Designing a minibinder against a bacterial Aha1-like protein

An arginine projects from a helix at this binding site, offering both a positively charged tip and a long hydrocarbon stem. The target that carries it is a bacterial Activator of Hsp90 ATPase homologue 1/2-like C-terminal domain-containing protein, and the binder has 71 residues in three helices. All structures and binding effects here are inferred by computation, not observed.

Target: MSSAQSVQVRVTRRFSASPERVFDAWLNPEMVGQWMTGPTVRDEEVLRLAIDPRVGGKFSFFVRRAGEEIDHVGTYLEIDRPRRLVFTWHIDKEGDELSRVTVEITPRDTGCELTLTHEMDAKWADYASRTEQGWATMIDVLVRVLAQG

Starting binder: MTPAERLAAEFERLFAELPEAEEEGVPPAMRVFRQIKREAERNRKSDDPELREVGREAHAALYMWLATRTQ

At the start, the binder's second helix faces target Ala66 and Glu68. Its third helix lies across target Trp124, Tyr127 and that arginine, Arg130, and reaches target Arg65 and Ile70 on the strands. Each variant is built from and compared with the incumbent, the best design so far.

Q: Would you keep the L66V and R69F variant or drop it?

A: Drop it; predicted binding suffers. Binder Leu66 rests against target Arg65, Glu68 and Ile70, whereas binder Arg69 only grazes the surface. Valine is shorter and less suited to a helix, which may matter, but the variant has no reliable pose to inspect.

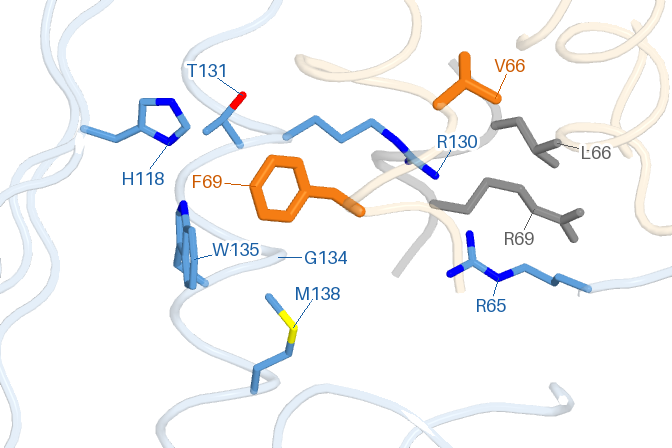
L66V and R69F near target Arg65 and Arg130, with old side chains gray, new ones orange and target residues blue. Throughout, dashed lines are the polar contacts of just the one model drawn; the text goes by what most predictions agree on, which may be fewer bonds.

Q: How does the M30I and R34E variant compare with the incumbent in affinity?

A: It is predicted to fall short. Binder Met30 touches target Ala66, and binder Arg34 hydrogen-bonds to that alanine's backbone while forming a salt bridge with target Glu68. The new placement is uncertain, but glutamate would plausibly turn that attraction into repulsion.

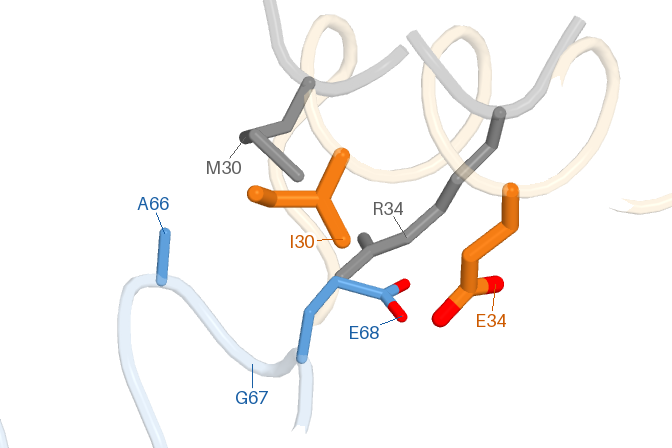
M30I and R34E beside target Ala66, Gly67 and Glu68.

Q: If A60Y and R69D were made, would you call the result a stronger or weaker binder?

A: Weaker, as modelled. Binder Ala60 tucks its methyl group against target Glu94 and Trp124, where tyrosine may not fit. The aspartate also reverses a charge in the binder's tail, and no trustworthy pose emerges to separate the effects.

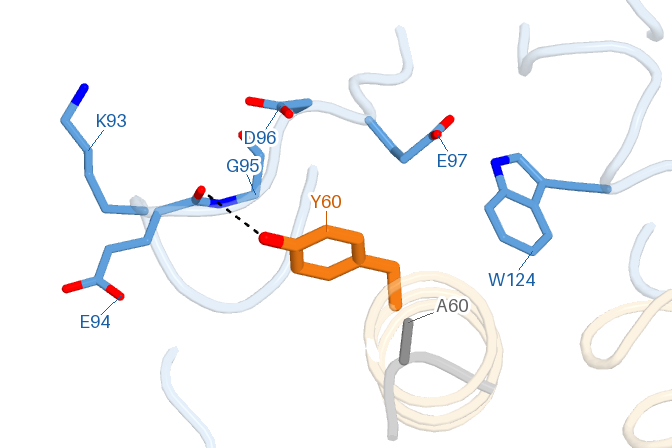
A60Y among target Lys93, Glu94 and Trp124.

Q: Would you keep or drop W65F with R69M?

A: Either way; computed binding hardly shifts, and the incumbent stays. Binder Trp65 leans on target Tyr127, while phenylalanine leans on target Arg130 and retains the backbone hydrogen bond to it. Binder Met69 merely brushes the target. New contacts at the binder's amino terminus may offset those lost by its Phe33, Arg34 and Leu66.

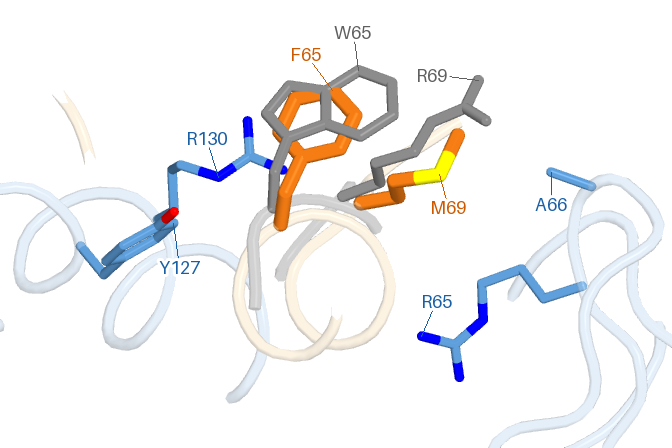
W65F and R69M with target Arg65, Tyr127 and Arg130.

Q: Where does the affinity of L66S with A67Y stand against the incumbent's?

A: It is predicted to be lower. Binder Leu66 and Ala67 both meet target Ile70, and the alanine also reaches target Ile91. Serine gives up nonpolar surface and tyrosine may crowd this patch, though the variant cannot be placed with confidence.

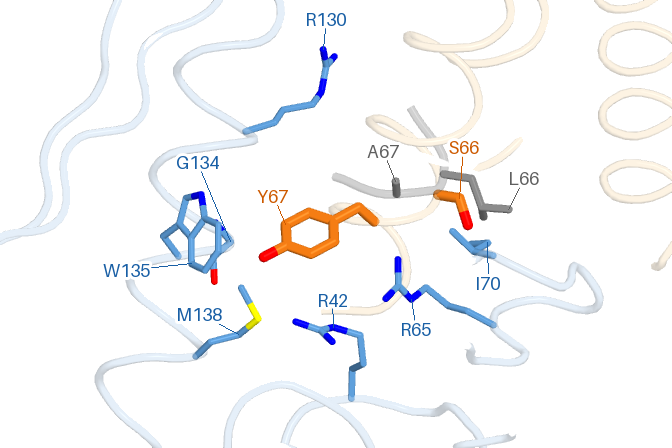
L66S and A67Y near target Arg65, Ile70 and Trp135.

Q: Would R34Y and W65L make a stronger or weaker binder?

A: Weaker, by prediction. Tyrosine cannot reproduce the salt bridge from binder Arg34 to target Glu68, and leucine removes the binder ring that lies against target Tyr127. With the new pose unresolved, either loss could be responsible.

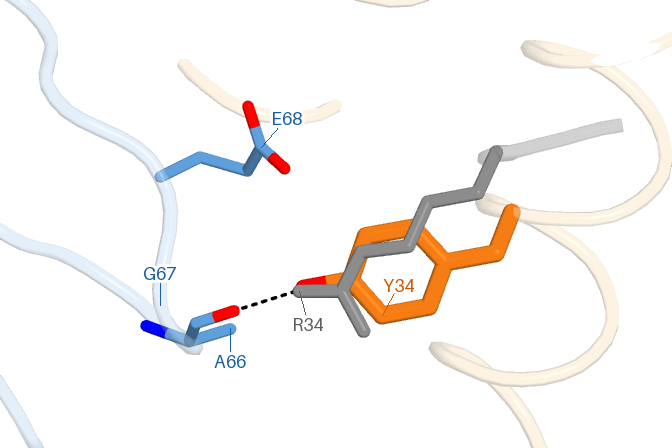
R34Y next to target Ala66, Gly67 and Glu68.

Q: Is F33A with A60F one to keep or to drop?

A: One to drop; modelled binding declines. Trimming binder Phe33 presumably forfeits its contact with target Glu68, while a large ring again replaces binder Ala60 beside target Trp124. Crowding is plausible, but no dependable structure confirms it.

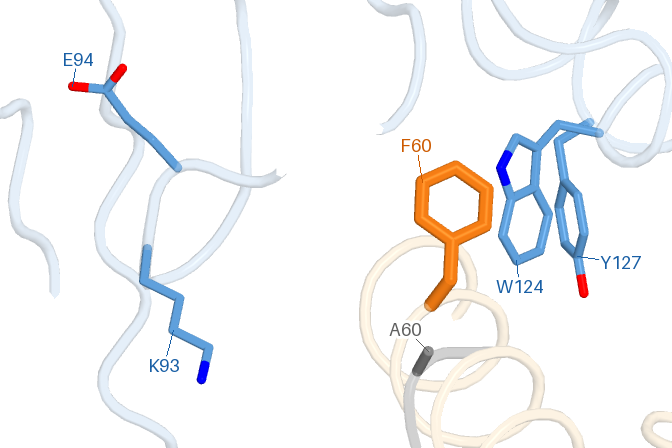
A60F with target Glu94, Trp124 and Tyr127.

Q: How does R69M with T70R compare with the incumbent?

A: It outperforms it in predicted affinity, and both tail mutations carry forward. The contacts explain little. Binder Met69 only skims target Arg130, and binder Arg70, replacing a lightly touching threonine, brings a like charge near that same residue. Binder Thr68 does gain a backbone hydrogen bond to target Arg130, which may help, although binder Leu66 stops packing against target Arg65.

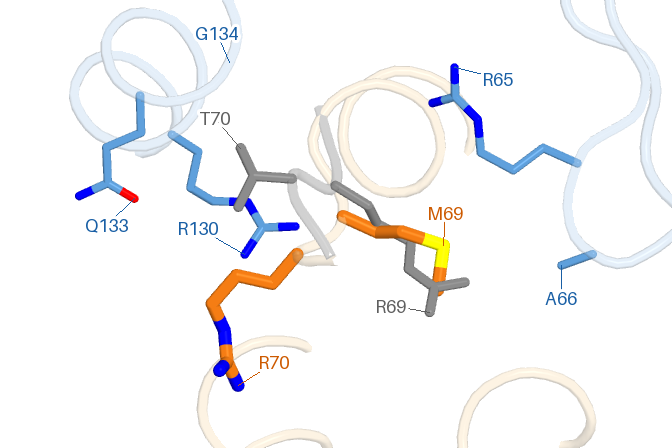
R69M and T70R near target Arg65, Arg130 and Gln133.

Q: If T68G and M69E were made, would binding be stronger or weaker?

A: Weaker, as computed. Binder Thr68 holds target Arg130 through packing and through both side-chain and backbone hydrogen bonds. Glycine removes the side chain and may fray the end of the third helix. The pose is too uncertain to show what the new glutamate does.

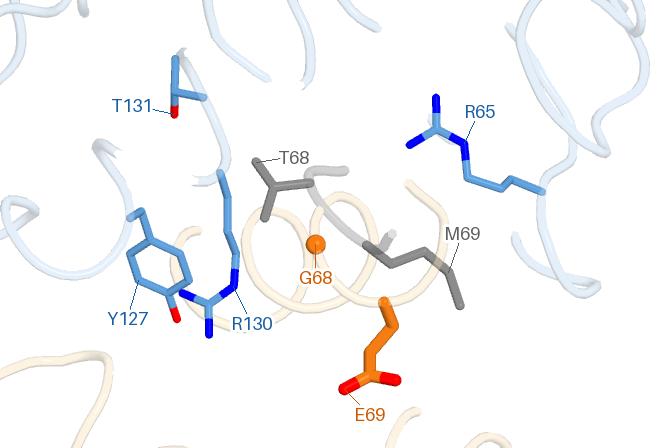
T68G and M69E beside target Arg65, Arg130 and Thr131.

Q: Would you keep the K37Y and L66Y variant or drop it?

A: Drop it; predicted binding suffers badly. Binder Lys37 supplies a charge for target Glu68 that tyrosine lacks. Binder Leu66 fits against target Glu68 and Ile70, where a rigid ring may be awkward. No convincing bound arrangement remains.

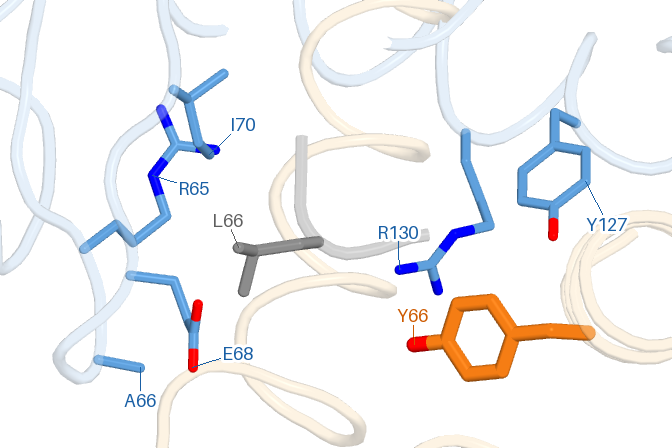
L66Y laid onto the earlier design's pose, near target Arg65, Glu68 and Ile70.

Q: How does M30W with M64A measure up to the incumbent?

A: It falls far short in expected affinity. Binder Met64 spans target Trp124 and Tyr127, aromatic surfaces that suit a flexible, sulfur-containing chain. Alanine probably leaves a gap, and tryptophan may be too bulky beside target Ala66, though the variant's placement is unreliable.

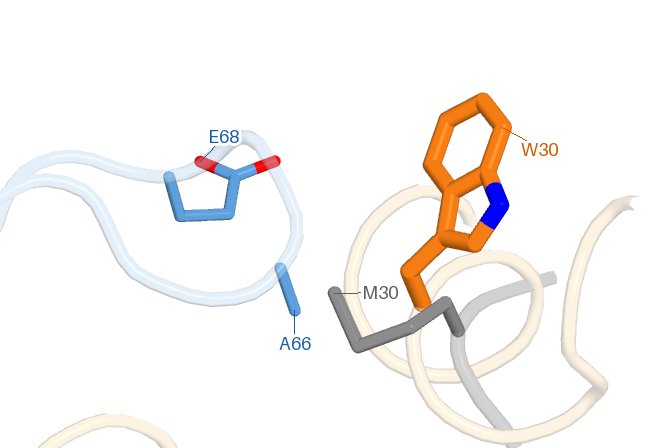
M30W laid onto the earlier design's pose, beside target Ala66 and Glu68.

Q: With P19F and E39R, would you call the binder stronger or weaker?

A: Much stronger, by prediction, and this becomes the incumbent. Binder Pro19, in the first helix, has no lasting target contact, but phenylalanine lies against target Tyr127 and Arg130. Removing proline may also steady the helix. Nearby, binder Glu22 gains a salt bridge to target Arg130, and elsewhere binder Leu66 and Met69 settle against target Arg65. Binder position 39 makes no consistent contact before or after, so the ring offers the more visible explanation, but neither mutation is tested alone.

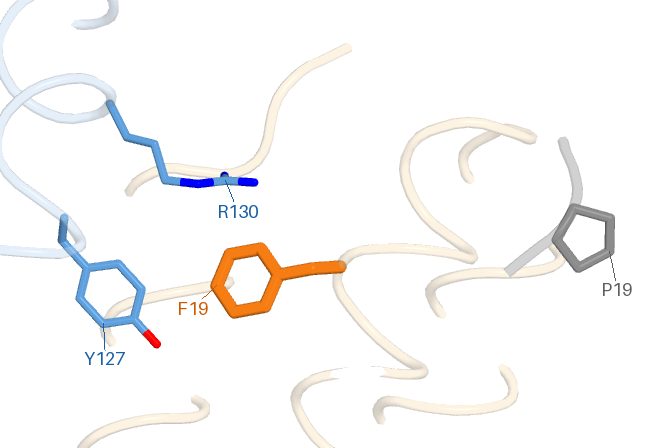
P19F by target Tyr127 and Arg130, with the old binder laid onto the new pose.

Q: Would you keep or drop E22S with Q71L?

A: Drop it; computed binding weakens. Serine gives up the salt bridge from binder Glu22 to target Arg130. At the binder's tip, Leu71 presses on target Arg42 and Asp43, which glutamine only grazed, but the added packing apparently cannot repay the lost charge pair.

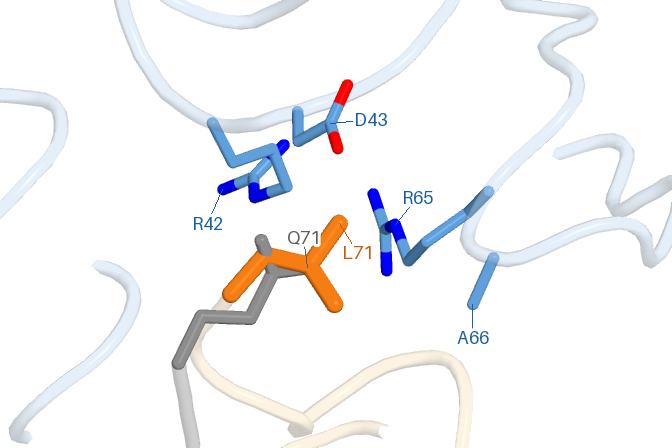
Q71L near target Arg42, Asp43 and Arg65.

Q: How does the W65D and R70D variant compare in affinity?

A: It is predicted to trail the incumbent. Binder Trp65 by now only brushes the target, whereas Asp65 meets target Tyr127 and forms a salt bridge with target Arg130. Binder Asp70 removes the like charge near that arginine. These apparent gains leave the result unexplained, although binder Leu66 and Met69 do lose their packing against target Arg65.

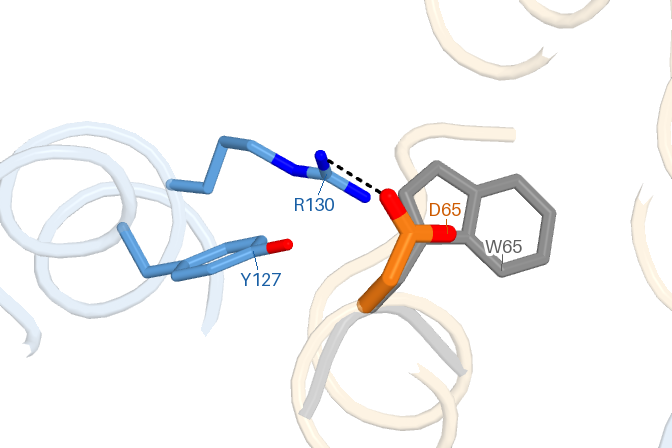
W65D with target Tyr127 and Arg130.

Q: Would M30Y and L66R give a stronger or weaker binder?

A: Far weaker, as modelled. Binder Tyr30 keeps the contact with target Ala66 and adds target Glu68. Binder Arg66 still lies against target Arg65 and Ile70, but sets one positive charge beside another. That repulsion may contribute, as may the lost backbone hydrogen bond from binder Ala67 to target Arg65.

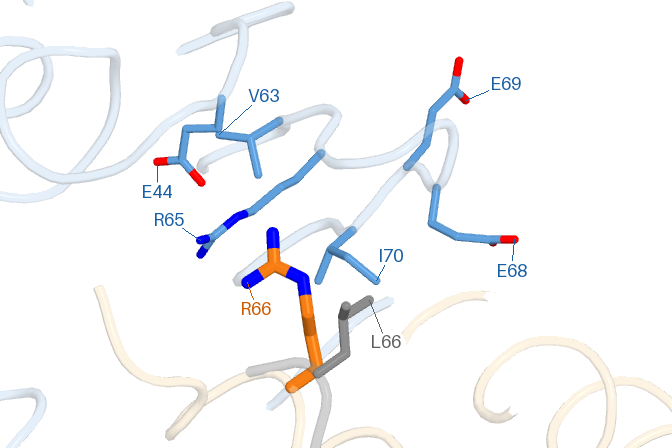
L66R among target Arg65, Glu68 and Ile70.

Q: Should F15H with L66V be kept or dropped?

A: Dropped; predicted binding falls sharply. Binder His15 hydrogen-bonds to target Tyr127, which phenylalanine scarcely reached. Binder Val66 keeps its backbone bond to target Arg65 but packs only against target Ile70, and binder His59 and Tyr63 let go of target Glu94. Both valine variants suggest that leucine's reach matters, though neither isolates it.

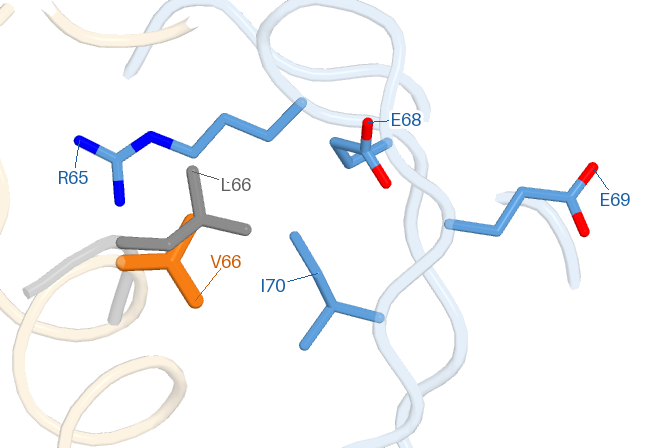
L66V beside target Arg65, Glu68 and Ile70.

Q: Where does K37N with A60I stand against the incumbent?

A: Below it in computed affinity. Binder Asn37 loses lysine's salt bridge to target Glu68. Binder Ile60 extends alanine's contact with target Trp124 to target Glu94 and Glu97, yet binder His59 and Tyr63 lose their hold on that Glu94. Nonpolar bulk beside acidic residues seems a poor trade.

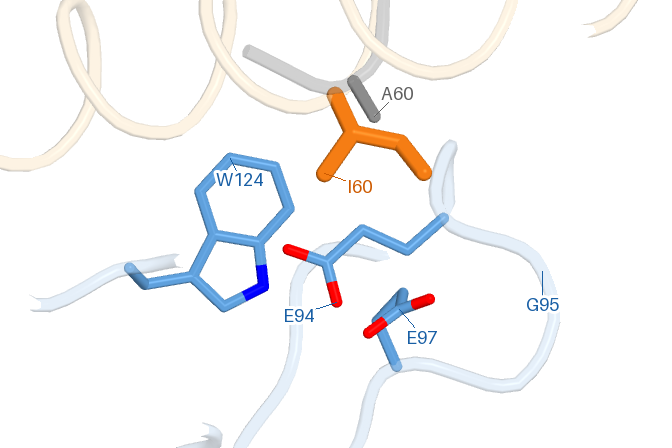
A60I with target Glu94, Glu97 and Trp124.

Q: If A61L and W65V were made, would the binder be stronger or weaker?

A: Much weaker, by prediction. Binder Leu61 touches target Trp124 and Tyr127 but lacks alanine's backbone hydrogen bond to the tyrosine. Binder Val65 engages target Arg130 more closely than tryptophan did. The whole pose shifts, losing links to target Glu94 and Arg65, perhaps because leucine wedges the helix out of place.

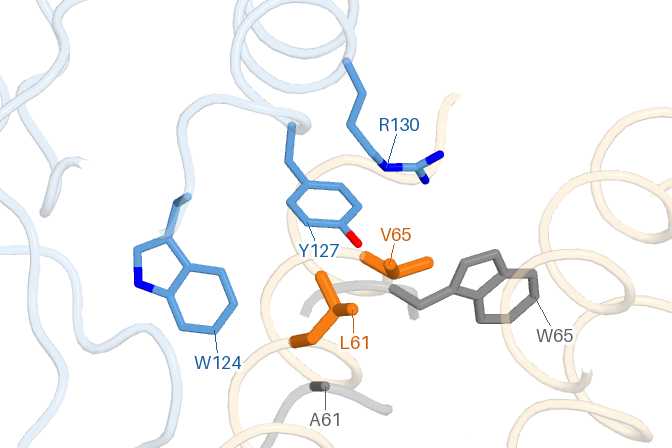
A61L and W65V near target Trp124, Tyr127 and Arg130.

The best design overall carries P19F, E39R, R69M and T70R. It is predicted to bind far better than the start, with a confidently modelled interface.

Final binder: MTPAERLAAEFERLFAELFEAEEEGVPPAMRVFRQIKRRAERNRKSDDPELREVGREAHAALYMWLATMRQ

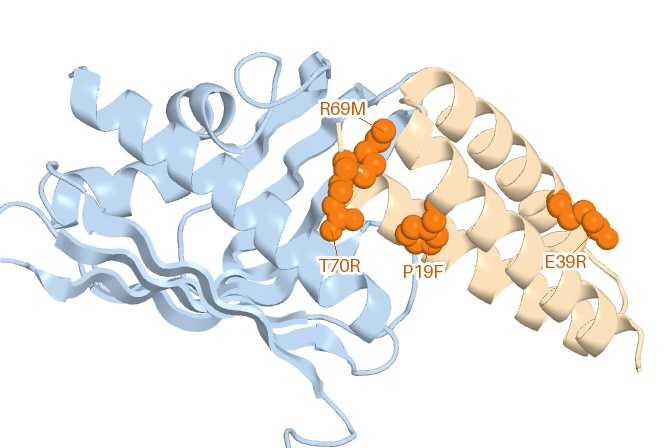
The final complex, with the target pale blue, the binder pale orange and the side chains that differ from the start as orange spheres.

So what does this target want? Around target Trp124, Tyr127 and Arg130, the predictions favor a binder with an aromatic ring at 19, an acidic side chain at 22, methionine at 64 and threonine at 68. Facing the target's strands and their connecting loop, they favor positive charges at binder 34 and 37 for target Glu68, supported by binder Met30, Phe33, Leu66 and Met69. Small alanines at binder 60, 61 and 67 appear to let the third helix sit close, with its His59 and Tyr63 against target Glu94.

The predictions disfavor enlarging those alanines, giving up the salt bridges, or replacing binder Leu66 with a shorter, aromatic or positively charged residue. Because the mutations come in pairs, each preference is an inference, but added contacts repeatedly fail to raise predicted affinity when these existing ones are lost.